# Tuning a helical minibinder against a phage protein

The target is a phage protein from Gammaproteobacteria, or possibly one domain of it.

Target sequence: MTQVNLDEVRRQLTELNYKADKIRIVTVSPMDEALLETCTTTENECFYNSYMNVIYGKGERYVLGYRCEDPIIDHAIIRKGDQYFDPTLQAEGDFEPYQYAILTEFTVFDMMKHAKSNKDFPPDVDYLLSKASKFKNVIDAEKIRK

Starting minibinder, 68 residues: GPRERRMAELDRQIDGHQRQLADHFDEYERIVAAGDAAPAAKLSPLRVRVAAVLKENIPALRELKKLQ

Predicted structure:
Amino acid sequence: MTQVNLDEVRRQLTELNYKADKIRIVTVSPMDEALLETCTTTENECFYNSYMNVIYGKGERYVLGYRCEDPIIDHAIIRKGDQYFDPTLQAEGDFEPYQYAILTEFTVFDMMKHAKSNKDFPPDVDYLLSKASKFKNVIDAEKIRK
Amino acid sequence: GPRERRMAELDRQIDGHQRQLADHFDEYERIVAAGDAAPAAKLSPLRVRVAAVLKENIPALRELKKLQ
Repeated sequence: MTQVNLDEVRRQLTELNYKADKIRIVTVSPMDEALLETCTTTENECFYNSYMNVIYGKGERYVLGYRCEDPIIDHAIIRKGDQYFDPTLQAEGDFEPYQYAILTEFTVFDMMKHAKSNKDFPPDVDYLLSKASKFKNVIDAEKIRK
Repeated sequence: GPRERRMAELDRQIDGHQRQLADHFDEYERIVAAGDAAPAAKLSPLRVRVAAVLKENIPALRELKKLQ
């Protein structure tokens, strides 16, 4: 597991107007290689890949948040059960488990509800910030007032 | 001009995709509301149809953004 300064991660989240103390940090683990071979893993398309992999049933939730690096990097991954996987990065080779700061998780129902009413998808971190009042559990909406 | 005609064509395609997605969402909602013990058999074909629409819609949206 790559070492990361979590105090610095939470500082950066605060600078971006997130409620850093409400944000869960999880470990992203390698997925089974046989399952990975069936996943969508187009290079540099983590939002598209993660969204489509959940639609195809390779995961149960589409997860938006940040890779805990310096600086933090907006990124999409998938959840299955209580585990978090990143087919996009794992397909690039030499995968190492890493820490990820979760903003929100979309069930398939949430994903379809979004797709029904939005022309700009898959949803990414910018979408969450544009809907800050709906994500007040992790976004300080008063600081993101337009 | 050709750019404006292409943008109008993409708008029509995207509107069509959005209607398909709305219909699929309504079907998903009905399957879930029915309370089936094993809804996977009904949901699996629906997921395939949703994926097919998304594979067409996402590139269309990206092209429209480029032309705007």

The binder rests two helices against the target. On helix 1, L21, F25 and Y28 cover the target's helical stretch from V108 to K116, while D15 and D26 form salt bridges with target K119 and K116. On helix 2, V50, L54 and I58 meet a hydrophobic surface including target Y48, M52, I55 and F121, and R62 pairs with target E45.

All structures and binding effects here are computed predictions, presumably reasonable guesses but not measurements. Each round mutates the best binder so far, called the current lead, and is judged against it.

## 1. N57H

Problem: Binder N57, on helix 2, lies against target F121. What happens with histidine there?

Solution: Predicted affinity is about the same, and the starting design stays. H57 only grazes target A115, and the binder loses a salt bridge to target D120, suggesting that these edge contacts matter little.

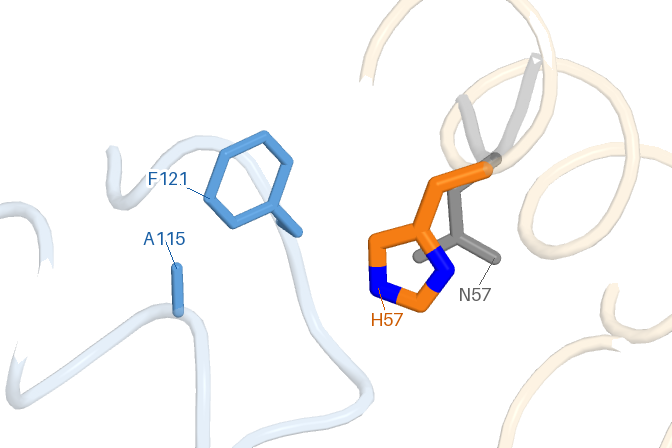
N57H near target A115 and F121, with the old side chain gray, the new one orange and target residues blue. Each close-up shows one of several predicted models, with close polar atoms joined by dashes; a bond that most other predictions lack is treated as absent in the text.

## 2. I58G

Problem: Binder I58, on helix 2, nestles against target Y48 and F121. How does glycine compare?

Solution: The variant ranks worse and is dropped. It cannot be placed reliably on the target. In this particular design, the lost packing or glycine's flexibility may unsettle helix 2.

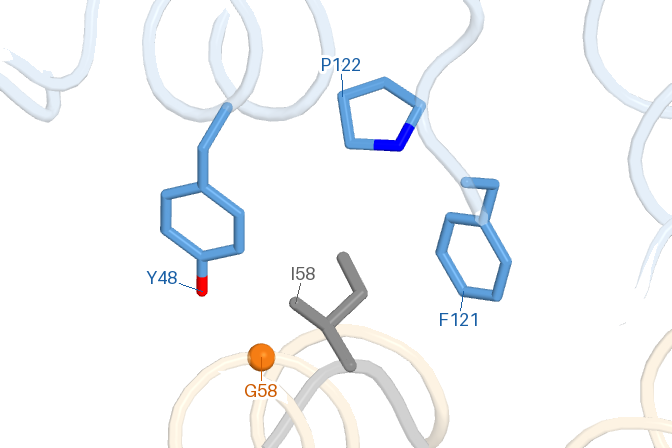
I58G with target Y48, F121 and P122.

## 3. K55P+R62H

Problem: On helix 2, binder K55 touches and hydrogen-bonds to target Y56, while R62 pairs with target E45. What do proline and histidine do?

Solution: Predicted affinity decreases sharply, and no clear binding arrangement emerges. Proline, which lacks the backbone NH a helix relies on, is a plausible cause, though this round cannot separate the mutations. Neither is kept.

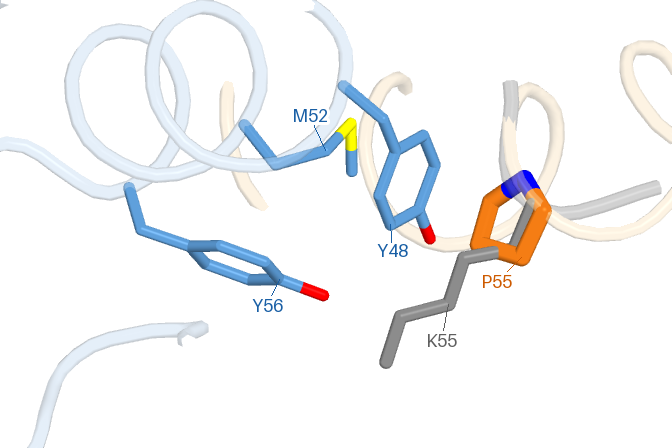
K55P laid onto the earlier design's pose, with target Y48, M52 and Y56.

## 4. Y28M+R62H

Problem: Binder Y28, on helix 1, covers target V108, F109 and M112, and R62 bridges to target E45. What if they become methionine and histidine?

Solution: The pair underperforms in silico and is discarded. Its placement is uncertain. Flexible methionine may cover the patch less well than an aromatic ring, but histidine could also contribute.

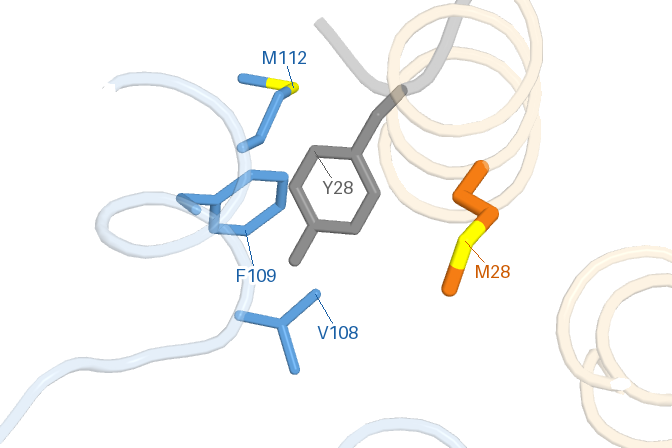
Y28M beside target V108, F109 and M112.

## 5. A22D+D26Y

Problem: On helix 1, binder A22 touches target K116 and D26 forms a salt bridge with it. What follows when the acid moves one turn and tyrosine takes its old place?

Solution: The modelled interaction gets stronger, making this the current lead. D22 takes over the salt bridge, while Y26 finds no consistent partner. The binder shifts, bringing its L43 and L46 onto target F109 and its V50 onto target V108, at the cost of some helix 1 packing. The new seating may explain the gain, which belongs to the pair.

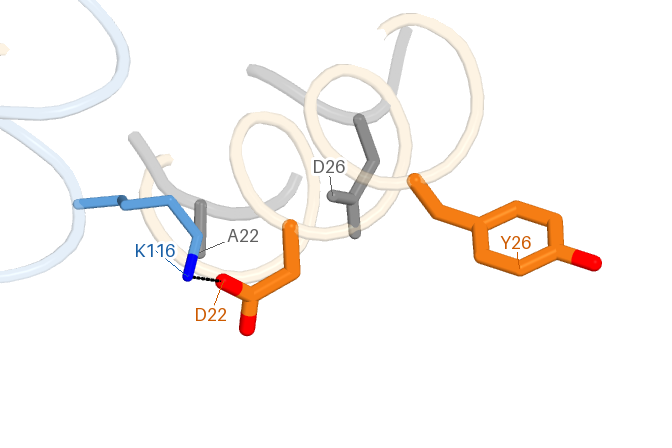
A22D+D26Y around target K116.

## 6. H24G+L61Q

Problem: Binder H24, on helix 1, skims target M112, and L61, on helix 2, leans on target K119. How do glycine and glutamine fare?

Solution: The variant ranks far worse and is set aside. Both positions keep those contacts, yet the D22 salt bridge and the packing of L43 and L46 on target F109 vanish as other contacts form. Glycine may loosen helix 1, or polar glutamine may suit the leucine's site poorly.

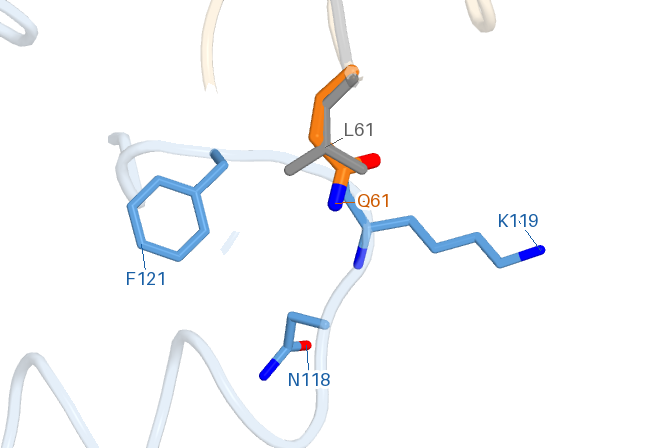
L61Q with target N118, K119 and F121, the old binder laid onto the new pose.

## 7. P59K

Problem: Binder P59 sits within helix 2, against target M52. What does lysine change?

Solution: Predicted affinity increases greatly, and P59K joins the current lead. K59 makes no lasting target contact, but binder I14 and Q18 now press on target K119, and binder I58 on target Y48. Removing proline probably gives a more regular helix that positions other side chains better.

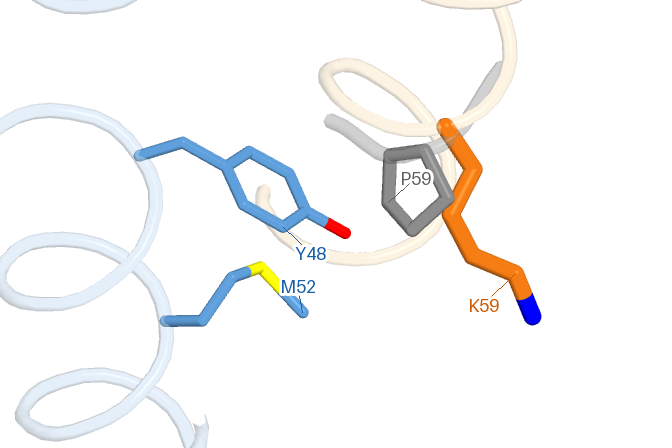
P59K near target Y48 and M52.

## 8. R47E+I58G

Problem: On helix 2, binder R47 hydrogen-bonds to the backbone of target V54 and touches target V108 and F109. Binder I58 now contacts target Y48, M52, F121 and P122. What do glutamate and glycine bring?

Solution: The pair outperforms the current lead in silico and replaces it. E47 keeps the packing without the hydrogen bond, and G58 just brushes target F121. Binder D11 gains a salt bridge to target K119, while binder L54 and K55 reach target M112 and I55.

I58G alone ranks worse in round 2, so either R47E compensates or the intervening mutations change what position 58 needs.

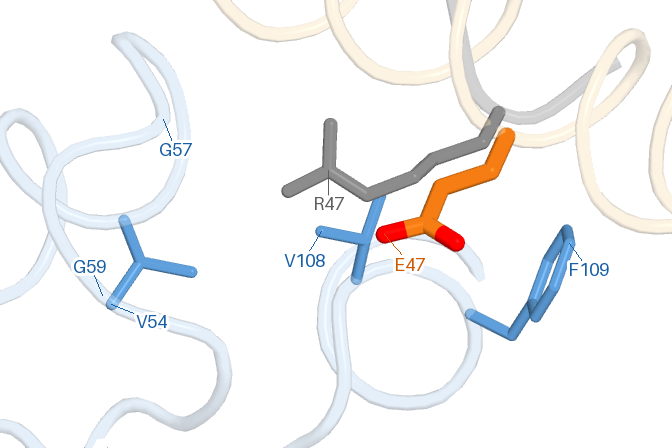
R47E among target V54, G57, G59, V108 and F109.

## 9. R62K

Problem: Binder R62 pairs with target E45 and rests on target Y48. How does lysine compare?

Solution: The ranking hardly moves, so arginine stays. K62 makes both contacts, presumably because it also carries a positive charge on a long chain.

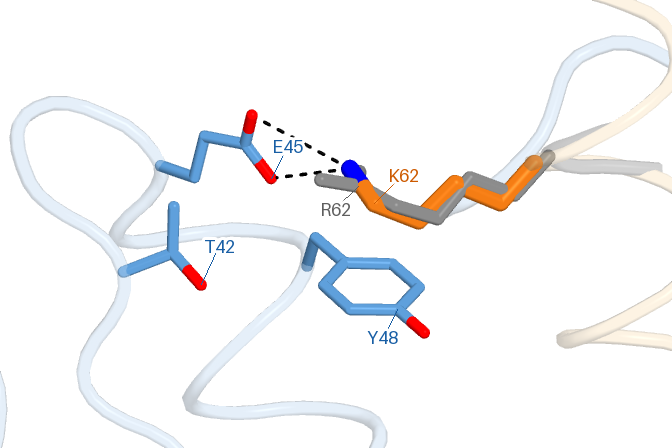
R62K with target T42, E45 and Y48.

## 10. Y28F

Problem: Binder Y28 now lies across target F109, M112 and K113. What happens without its hydroxyl?

Solution: The modelled interaction is essentially unchanged, and tyrosine remains. F28 touches the same residues, suggesting that the ring does the work.

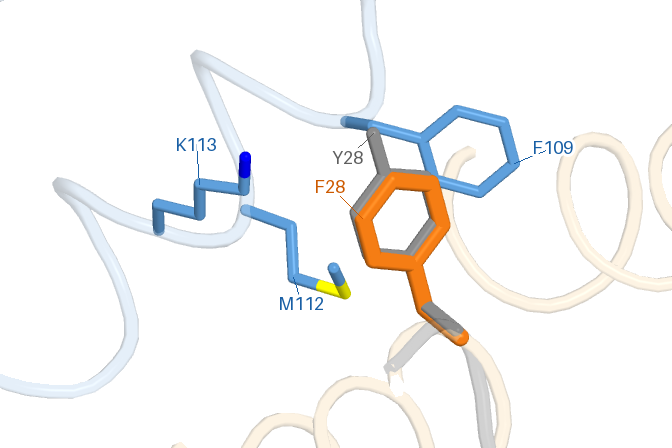
Y28F against target F109, M112 and K113.

## 11. R62H

Problem: Binder R62 still contacts target E45 and Y48. What does histidine do on its own?

Solution: Predicted affinity holds about level, leaving the current lead in place. H62 hydrogen-bonds to target E45 and stays against Y48, so a polar partner seems sufficient. This points toward K55P and Y28M as the liabilities in rounds 3 and 4, although the surrounding design differs.

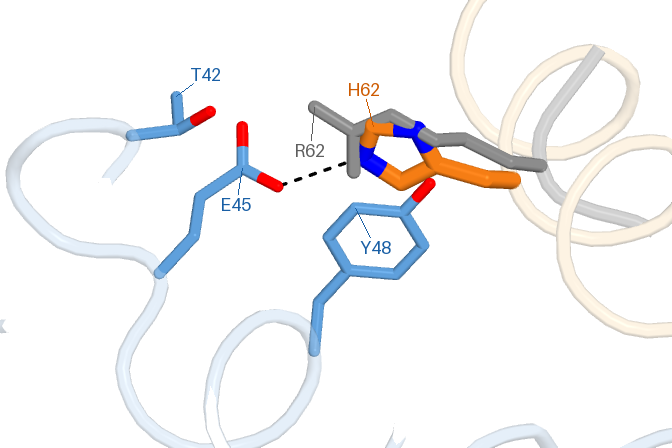
R62H with target T42, E45 and Y48.

## 12. L21F+L43A

Problem: Binder L21, on helix 1, fits against target M112, A115 and K116, and L43, on helix 2, meets target F109. What comes of enlarging one and shrinking the other?

Solution: This is expected to be a far weaker binder and is dropped. It has no dependable pose to inspect. Phenylalanine may crowd the target helix, alanine may leave F109 uncovered, or both.

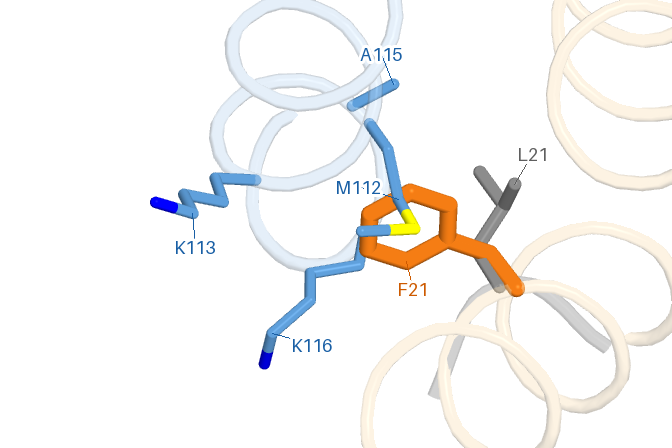
L21F laid onto the earlier design's pose, with target M112, K113, A115 and K116.

## 13. F25D

Problem: Binder F25, on helix 1, spans target M112, K113 and K116. What if a small acid replaces the ring?

Solution: It ranks about the same and is not adopted. D25 still touches target M112 and forms salt bridges with both lysines, while binder E29 pairs with target K113. Charge pairing plausibly offsets the lost hydrophobic surface.

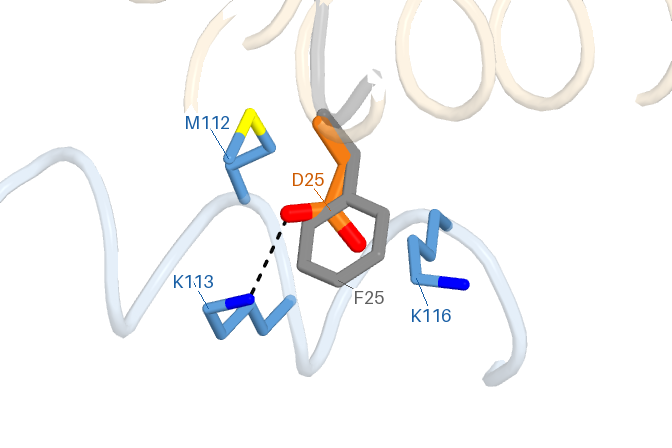
F25D beside target M112, K113 and K116.

## 14. A51W

Problem: Binder A51, on helix 2, scarcely reaches target I55 and V108. How does tryptophan fare?

Solution: The modelled interaction gets weaker, so alanine stays. W51 packs against both residues, and the contacts alone do not explain the decline. The large ring may fit awkwardly.

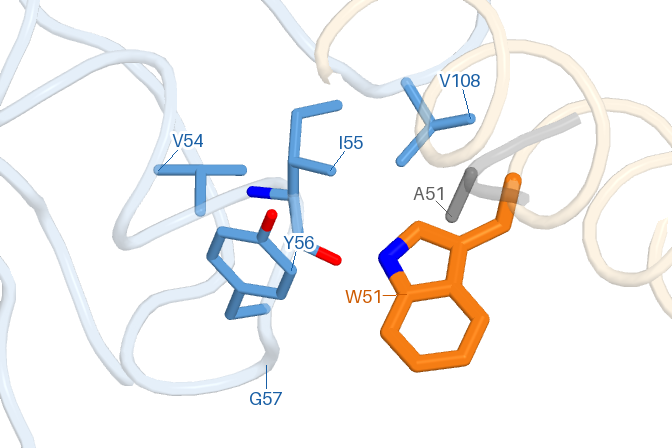
A51W among target V54, I55, Y56, G57 and V108.

## 15. A51I

Problem: Binder A51 keeps its faint contact with target I55 and V108. What about isoleucine?

Solution: Predicted affinity is similar, and the current lead stands. I51 also packs against both residues. The site seems to accept moderate bulk without rewarding it.

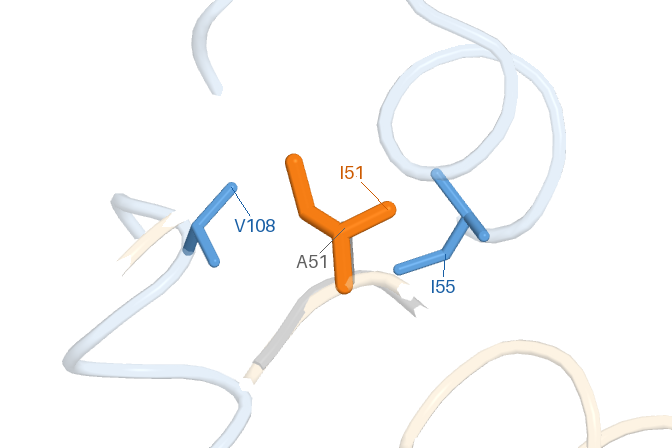
A51I beside target I55 and V108.

## 16. E47Q+G58V

Problem: On helix 2, binder E47 lies against target V108 and F109, and G58 grazes target F121. What do glutamine and valine change?

Solution: The pair underperforms in silico and is not kept. Q47 retains the packing and V58 meets target Y51, M52 and F121, but binder D11 and Q18 lose contacts with target K119, and binder L21 with target K116. Bulk at 58 may tilt helix 1 away in this pose, or the charge at 47 may matter.

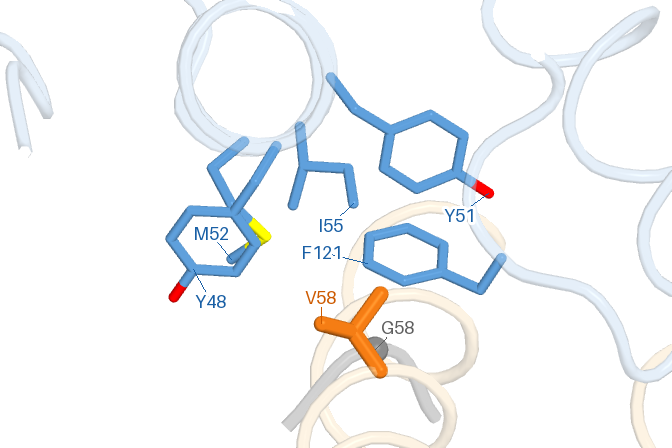
G58V with target Y48, Y51, M52, I55 and F121.

## What this target wants

The best design comes from round 8 and carries A22D+D26Y+R47E+I58G+P59K. It is expected to be a far stronger binder than the start, and its interface is confidently predicted.

Final sequence: GPRERRMAELDRQIDGHQRQLDDHFYEYERIVAAGDAAPAAKLSPLEVRVAAVLKENGKALRELKKLQ

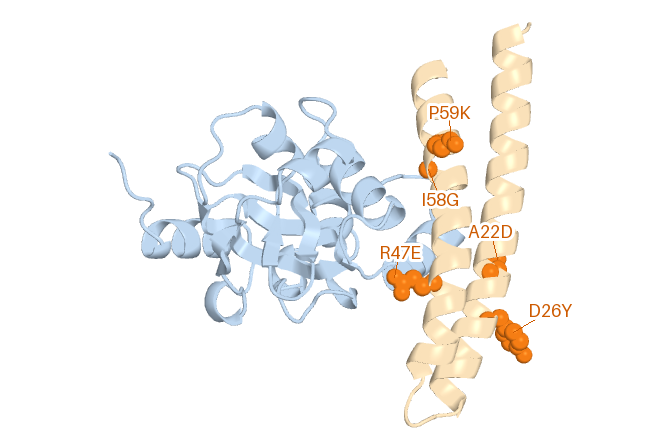
The final complex, with the target pale blue, the binder pale orange and side chains that differ from the start as orange spheres.

The predictions favor hydrophobic cover over target V108, F109, M112 and A115, supplied by binder L21, L43, L46, V50, L54 and an aromatic ring at 28. Beside that patch, they favor acids facing lysines: binder D11 and D15 for target K119, and D22 for target K116. Binder position 25 accepts phenylalanine or aspartate, and position 62 can meet target E45 with arginine, lysine or histidine.

They disfavor proline within helix 2 and tryptophan at 51. H24G+L61Q and L21F+L43A are strongly disfavored, though only tested as pairs. Glycine at 58 is favored only alongside E47 in the later design, so that choice depends on how the rest of the binder sits.